Side-chain swaps in a nanobody modelled against the growth inhibitor PemK

The target was PemK from an unclassified Devosia, possibly a single domain of the protein: MKRGDIVTTAMQGDYGKPRPALIVQSDTFGETDSVMLLLITSTLERASLLRVDMAPSAANGLRKPSQVQIDRLMTTRRERIGPVVGTAGEQVMTEIDRQLLSFLSLEL

The starting binder was a nanobody (VHH) of 123 residues: QVQLVETGGGLVQAGGSLRLSCAASGSTFSTYNMGWFRQAPGKEREFVATITSSGDVTYYADSVKGRFTISRDNGKNMVYLQMHSLKPEDTAIYYCAAYRADDGDFGTDADYWGQGTQVTVSS

The predicted pose of the binder on its target:
């Protein structure tokens, strides 16, 4: 799995369903026991600095209109991460980078 | 349980306009997010537009932004897709869909689908 992959995760969700997440951990740290990711939801909110829109597509593996939640940055053990179902793509990852920098106050 | 019926499809010349309607029946229409999807022959169904149950949030596929507008009237149990500047590549069967948002809905299709309405855009 790589940064930008969309995965299923065995986190608590409605009725125990797998929930989608976006891998945001740098590929240079591939040996950690846990992986850092952002949660994805189909509970849509107005455009904000906390949400990045993702239309469902074959490339990303999503089935419903969804948003990446910038404020739901989490770690999950690798054993809880299911298969890679798609990728967010370069344009989405560029926006993720921009919004994470802002959210975490990381300006250079 | 929701039943969805699309109307308003037809043949139109490139550059033209159409308005699709989706009539919903059922007691809980106002609690569903609504969407439009389309499927051209030999292709997979693709996302077009969505609107939340309250109508506060809309979202569009890149290929239709600026040309299509989704709206809803919860008093009439209706969803609309106003299409402008139509192109031959917009030719497809258009489906209305209803779904609930949840955190665990990965891989789940919409809860209800209409039967679809044909839109054909001639050059």
């Amino acid at each position: 799995m790589k940064r930008g992959d969309i995965v299923t995760t065995a986190m608590q969700g409605d009725y125990g369903k797998p929930r989608p997440a976006l891998i945001v951990q740098s590929d240079t740290f591939g040996e950690t026991d846990s992986v850092m990711l952002l949660l994805i939801t189909s509970t849509l909110e107005r455009a904000s600095l906390l949400r990045v829109d993702m239309a469902p597509s074959a490339a990303n593996g999503l089935r419903k209109p969804s948003q990446v939640q910038i404020d739901r940055l989490m770690t999950t053990r690798r054993e809880r991460i299911g298969p890679v179902v798609g990728t967010a793509g370069e344009q989405v990852m560029t926006e993720i980078d921009r919004q994470l920098l802002s959210f975490l106050s990381l300006e250079l | 349980q929701v039943q969805l019926v699309e109307t308003g499809g037809g043949l139109v010349q490139a550059g033209g306009s159409l308005r699709l309607s989706c009539a919903a029946s059922g007691s809980t229409f106002s609690t569903y997010n609504m969407g439009w999807f389309r499927q051209a022959p030999g292709k997979e169904r693709e996302f077009v537009a969505t609107i939340t149950s309250s109508g506060d949030v809309t979202y569009y596929a890149d290929s239709v932004k600026g040309r299509f507008t989704i709206s809803r009237d919860n008093g009439k149990n209706m969803v609309y897709l106003q299409m402008h500047s139509l192109k031959p590549e917009d030719t497809a069967i258009y489906y209305c869909a209803a779904y609930r948002a949840d955190d665990g809905d990965f891989g789940t299709d919409a809860d209800y689908w209409g039967q679809g309405t044909q839109v054909t855009v001639s050059s």

Residues are numbered sequentially along each chain, without an antibody numbering scheme. Binding was never measured, and every structure and outcome below came from computational prediction.

The site consisted largely of PemK loops. In the starting model, the nanobody's framework residue F47 and its CDR2 loop covered target residues L44 to R46, D53, A55, P56 and P65. Its CDR3 loop reached the target's T41 to T43, a mostly nonpolar patch around T8, P20 and V85, and the basic residues K17, R19, R63 and K64. Each variant carried one swap in the nanobody and was compared with the best design so far.

1. The swap T108->K replaced a CDR3 threonine that only grazed the target's R63 and K64. The variant came out ahead in the prediction and became the best design so far. Lysine touched the same residues just as lightly. The contacts did not explain the gain, which placed a positive charge beside basic target residues.

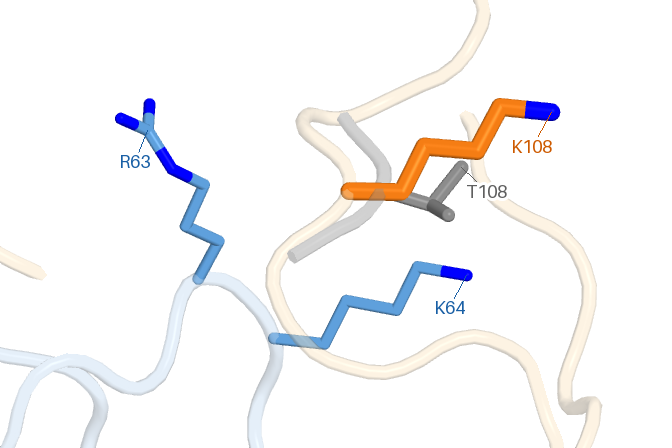
T108->K beside target R63 and K64, with the old side chain in gray, the new one in orange and target residues in blue. The close-ups each come from a single predicted structure, whose polar contacts are dashed; the text follows the consensus of the predictions, so the two can differ.

2. K108->E reversed the charge at this position, where lysine skimmed the target's R63 and K64. Predicted affinity fell, and K108 was kept. Glutamate remained at the fringe of both residues and formed no salt bridge. Opposite charges were evidently not enough here, perhaps because the side chain lay too far out to pair with them.

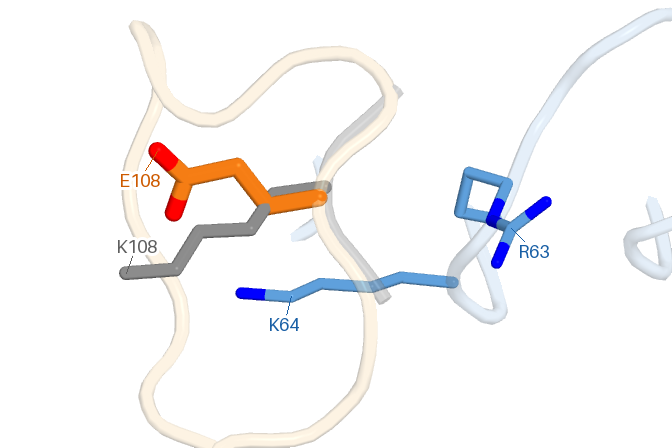
K108->E shown with target R63 and K64.

3. Y99->W enlarged a CDR3 aromatic residue that rested against the target's K64 and P65. This variant underperformed in silico and was set aside. Tryptophan kept that packing, but nanobody R100 lost its backbone hydrogen bond to target K64, and nanobody D103 lost its salt bridge to target R19. The larger ring may have displaced the rest of the loop.

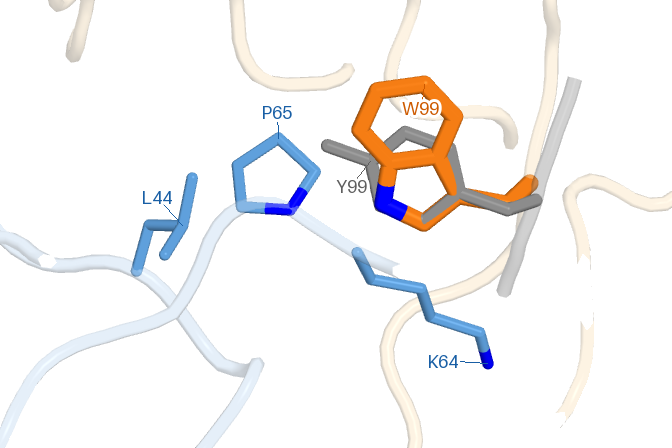
Y99->W with the target's L44, K64 and P65.

4. In D103->W, tryptophan replaced a CDR3 aspartate that lay against the target's R19 and T41, forming a salt bridge with the former and a hydrogen bond with the latter. The variant came out far behind in the prediction, and D103 stayed. No reliable binding arrangement emerged, so new contacts could not be assigned. A bulky ring was plausibly hard to fit into this polar part of the site.

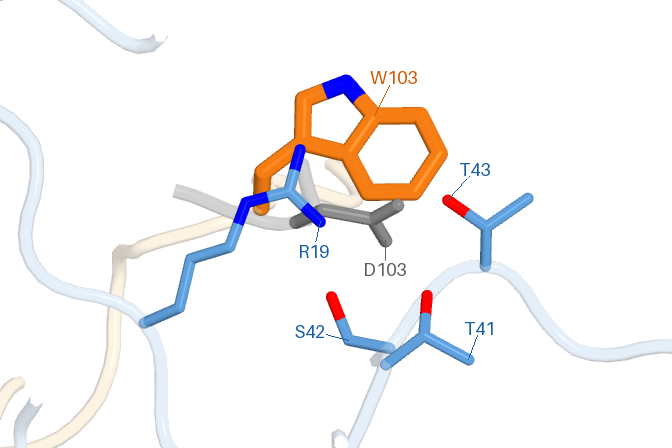
D103->W among target R19, T41, S42 and T43.

5. A110->S added a hydroxyl to a CDR3 residue with no consistent target contact. Predicted affinity rose, and the swap was carried forward with K108. Serine made no lasting contact either, while nanobody F106 lost its contact with target I6 and nanobody D109 lost its salt bridge to target R63. These losses could not account for the improvement, although an indirect effect on loop shape was possible.

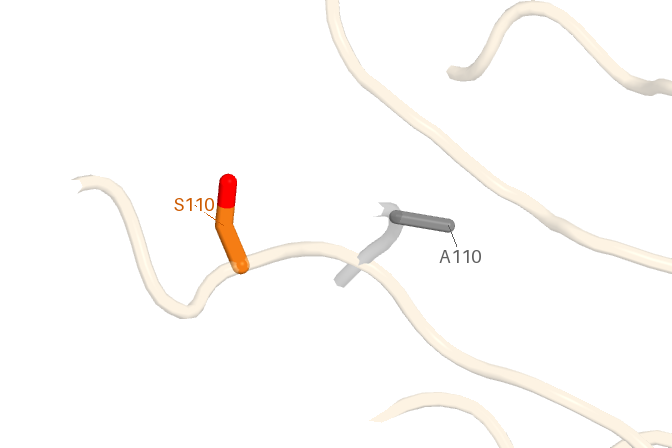
A110->S with the old binder laid onto the new pose and no target residue near enough to draw.

6. Y99->F removed the hydroxyl from the tyrosine lying against the target's K64 and P65. The variant came out behind in the prediction and was dropped. Phenylalanine covered the same residues, so the contacts offered no clear cause. Since the hydroxyl was the only chemical difference, it presumably contributed something, perhaps to the loop's own structure.

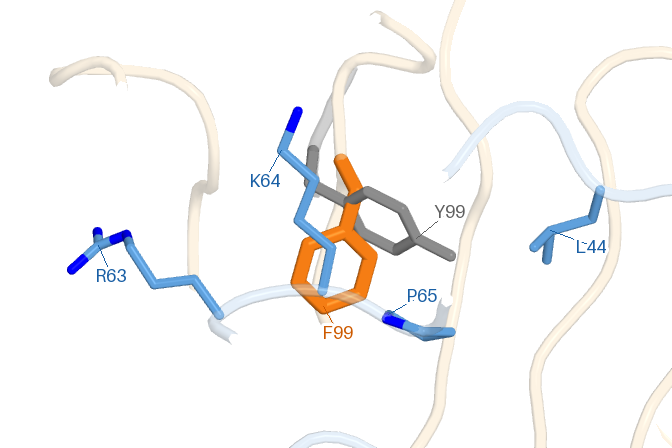
Y99->F near target L44, R63, K64 and P65.

7. Y99->Q exchanged the same tyrosine, seated on target K64 and P65, for a flexible amide side chain. It underperformed in silico, leaving tyrosine in place. Glutamine formed a hydrogen bond to the backbone of target R63 but gave up the ring's packing, and nanobody V57 lost contact with target L44. The new bond apparently did not compensate for the lost surface.

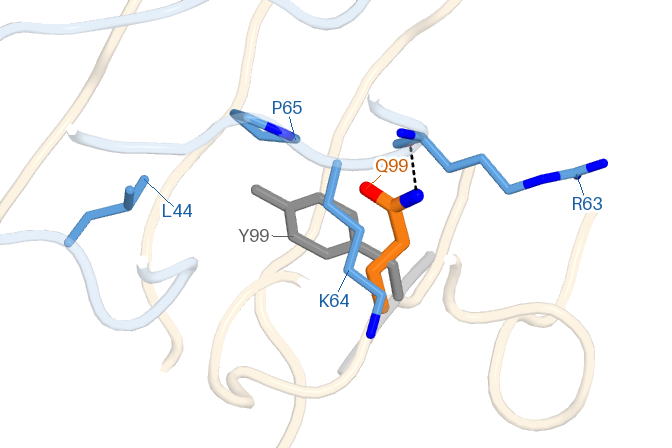
Y99->Q alongside the target's L44, R63, K64 and P65.

8. Y59->L altered a CDR2 tyrosine that lay along the target's D53, M54 and A55 and hydrogen-bonded to the A55 backbone. Predicted affinity was essentially unchanged, and the swap was not adopted. Leucine touched only D53, and framework residue F37 lost contact with target P56. The tyrosine's hydrogen bond therefore seemed dispensable, at least with a sizeable hydrophobic replacement.

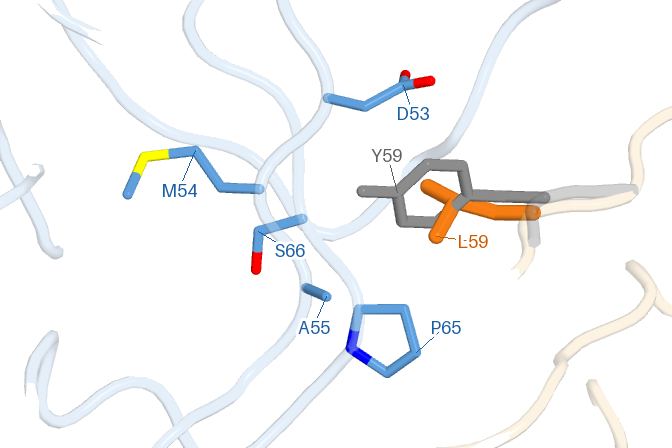
Y59->L with target D53, M54, A55, P65 and S66.

9. R100->K exchanged one basic residue for another at a CDR3 position whose backbone hydrogen-bonded to target K64. The variant finished level in the prediction, so arginine remained. The bond persisted, and nanobody D103 gained a backbone hydrogen bond to target R19. An interaction made through the main chain would be expected to survive so conservative a swap.

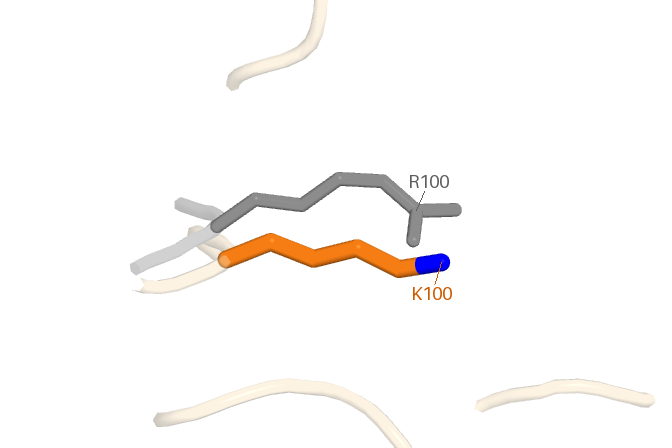
R100->K, with no target residue close enough to appear.

10. T50->Q lengthened a small CDR2 residue that sat against the target's P65. Predicted affinity fell sharply, and the variant was discarded. The model could not place this nanobody on PemK with confidence. Nanobody F47 and Y99 also gathered around that proline, so there may have been little room for a longer polar side chain.

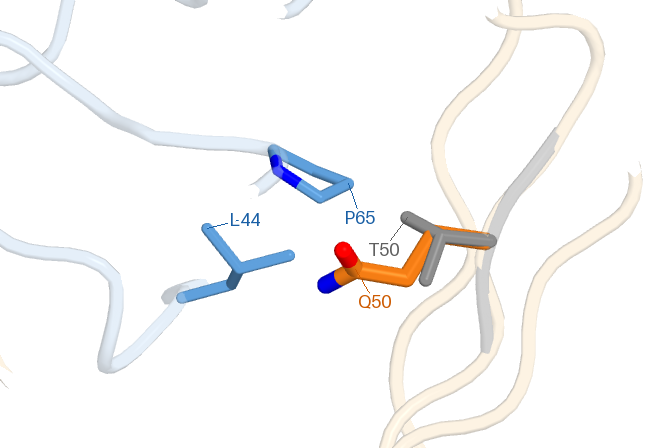
T50->Q near target L44 and P65, with the variant laid onto the earlier design's pose.

11. F106->V shrank a CDR3 side chain that covered the target's T8, P20 and V85. The variant performed comparably in silico and did not displace the best design so far. Valine reached the same residues, and the salt bridge between nanobody D109 and target R63 returned. This patch did not appear to require an aromatic ring.

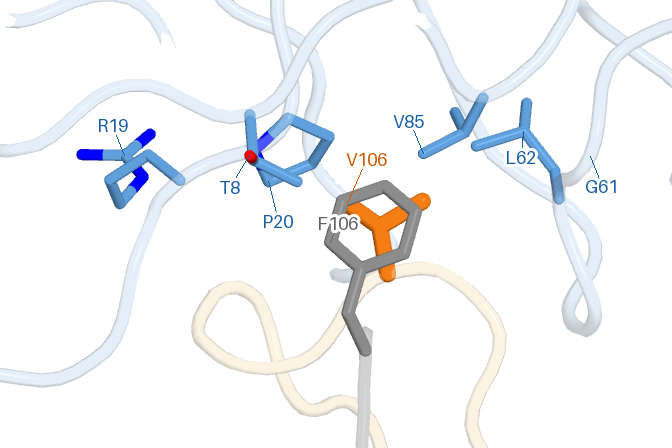
F106->V with the target's T8, R19, P20, G61, L62 and V85.

12. F106->Y instead added a hydroxyl to the ring lying on target T8, P20 and V85. Predicted affinity held steady, and phenylalanine was retained. Tyrosine kept P20 but exchanged T8 and V85 for target L62, suggesting that the side chain had room to settle in more than one way.

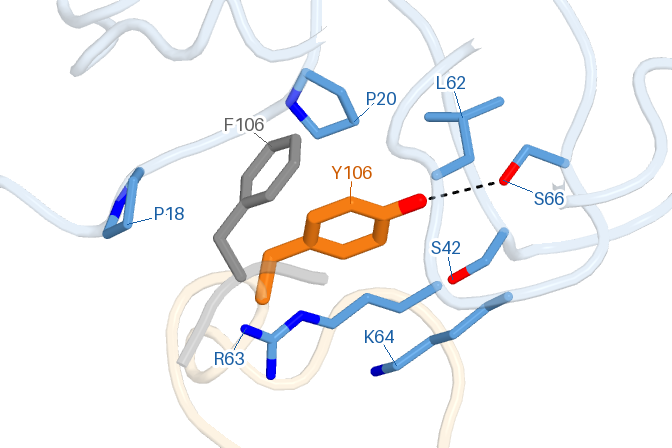
F106->Y amid target P18, P20, S42, L62, R63, K64 and S66.

13. Y59->T put a short polar residue in place of the tyrosine that spanned target D53 to A55 and bonded to the A55 backbone. The variant came out behind in the prediction and was not kept. Threonine touched only D53, as the tolerated leucine had. The contacts did not separate the two, but leucine's greater hydrophobic bulk may have made the difference.

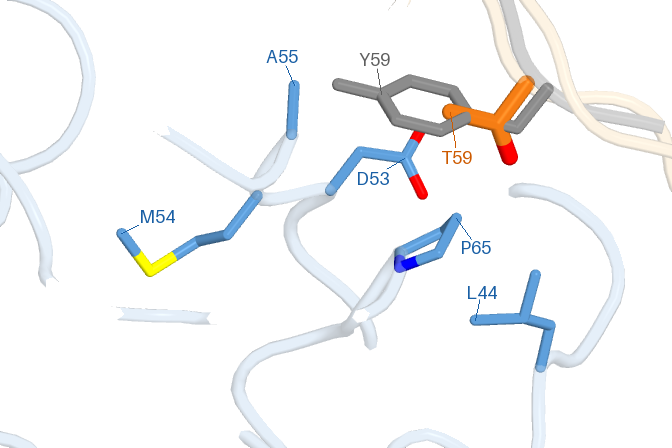
Y59->T shown with target L44, D53, M54, A55 and P65.

14. D103->V removed the charge from an aspartate whose only contact, in the best design so far, was now a hydrogen bond to target T41. The prediction showed no appreciable change, and aspartate stayed. Valine hydrogen-bonded through its backbone to target K64, and nanobody D109 again paired with target R63. The charge thus seemed replaceable, pointing to size as the likelier problem with tryptophan, although that swap had been made in an earlier design.

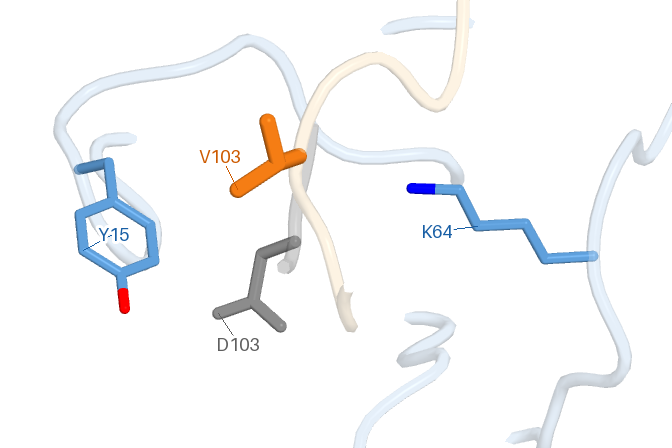
D103->V with target Y15 and K64, the old binder laid onto the new pose.

15. F106->T placed a small polar side chain where phenylalanine met the target's T8, P20 and V85. The variant was on a par with the best design so far in silico and was not adopted. Threonine only brushed target T8 and R63. Together with valine and tyrosine, this suggested that packing here contributed little to predicted affinity.

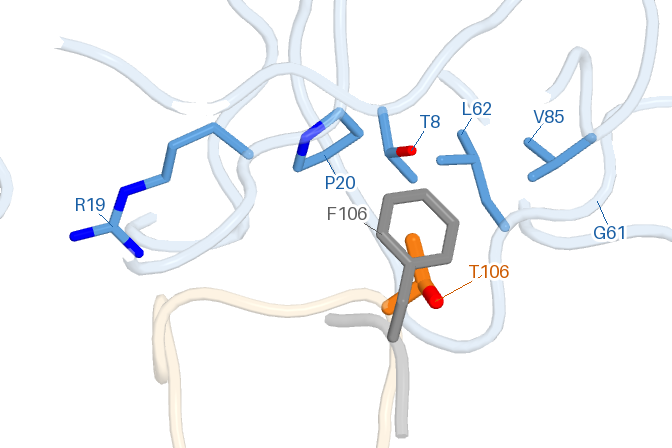
F106->T beside target T8, R19, P20, G61, L62 and V85.

16. Y99->N substituted a short amide for the ring resting on target K64 and P65. The variant underperformed severely in silico and was rejected. It yielded no dependable model of the complex. Every replacement tried at this position had lost ground, implying that tyrosine's particular combination of ring size and hydroxyl suited it.

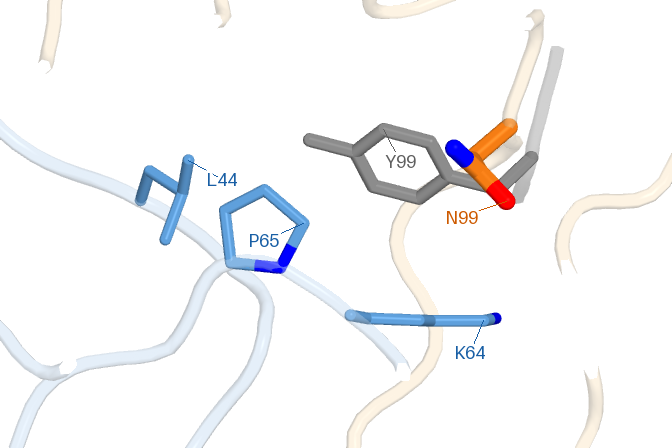
Y99->N with target L44, K64 and P65.

17. G107->N gave a side chain to a CDR3 glycine that lightly touched target R63. Predicted affinity rose, and the swap joined K108 and S110 in the best design so far. Asparagine itself still only grazed R63, but nanobody D102 gained a salt bridge to target R19, along with a hydrogen bond and close packing with target T41. Replacing the flexible glycine may have favored a loop shape that seated D102 better.

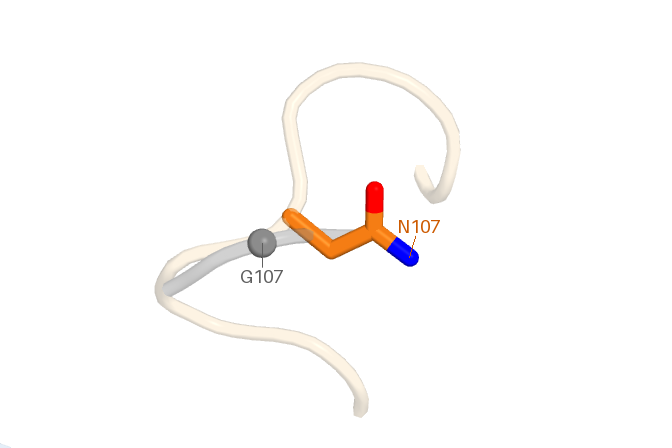
G107->N, with no target residue within drawing range.

18. D102->K reversed the charge of the CDR3 aspartate that now paired with target R19 and hydrogen-bonded to target T41, S42 and T43, including the S42 and T43 backbone. The variant came out far behind in the prediction, and D102 was kept. Lysine retained only a backbone hydrogen bond to S42. Nanobody R100 and D103 lost their backbone bonds to target K64, and D103 lost its salt bridge to target K17. New contacts from nanobody F106 to target L62 and R63, and from nanobody D109 to R63, did not make up the loss. Lysine cannot accept hydrogen bonds as a carboxylate does, and it was probably repelled by R19.

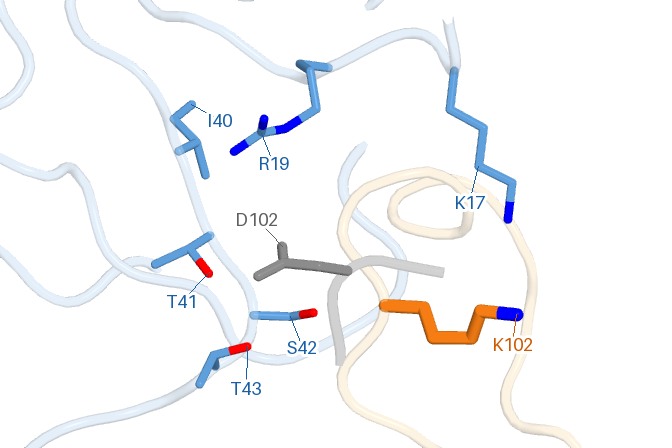
D102->K among the target's K17, R19, I40, T41, S42 and T43.

The best design overall was variant 17, carrying G107->N + T108->K + A110->S. It came out far ahead of the starting nanobody in the prediction, and its interface was modelled with confidence.

Its sequence was: QVQLVETGGGLVQAGGSLRLSCAASGSTFSTYNMGWFRQAPGKEREFVATITSSGDVTYYADSVKGRFTISRDNGKNMVYLQMHSLKPEDTAIYYCAAYRADDGDFNKDSDYWGQGTQVTVSS

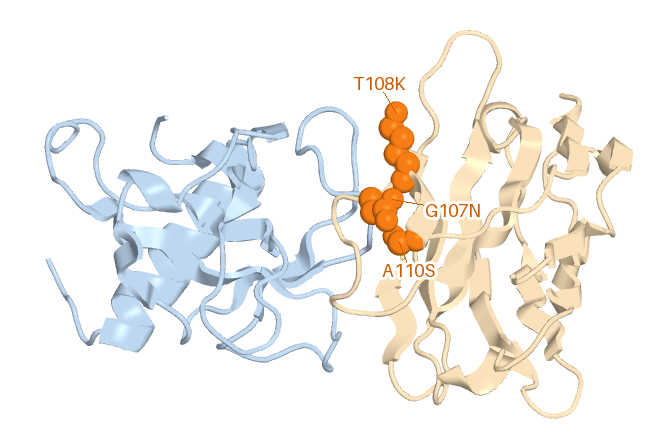
The final complex, with PemK in pale blue, the nanobody in pale orange and the side chains that differ from the start as orange spheres.

Against this face of PemK, the predictions favored an aspartate at nanobody position 102, where it could pair with target R19 and accept hydrogen bonds from the target's T41 to T43. They favored tyrosine at 99 over the target's K64 and P65, a small residue such as threonine at 50 beside that proline, and tyrosine or leucine at 59 next to target D53. Nanobody F47, V57 and D105 also formed part of the interface but were never varied. Position 100 accepted lysine, 103 accepted valine, and 106 accepted valine, tyrosine or threonine, all without predicted gain.

The improvements came from the margin of the interface, with asparagine at 107, lysine at 108 and serine at 110, none of which made substantial new contacts when introduced. The predictions argued against a positive charge at 102, a bulky ring at 103, a longer polar side chain at 50, threonine at 59, glutamate at 108 and every substitute tested for Y99.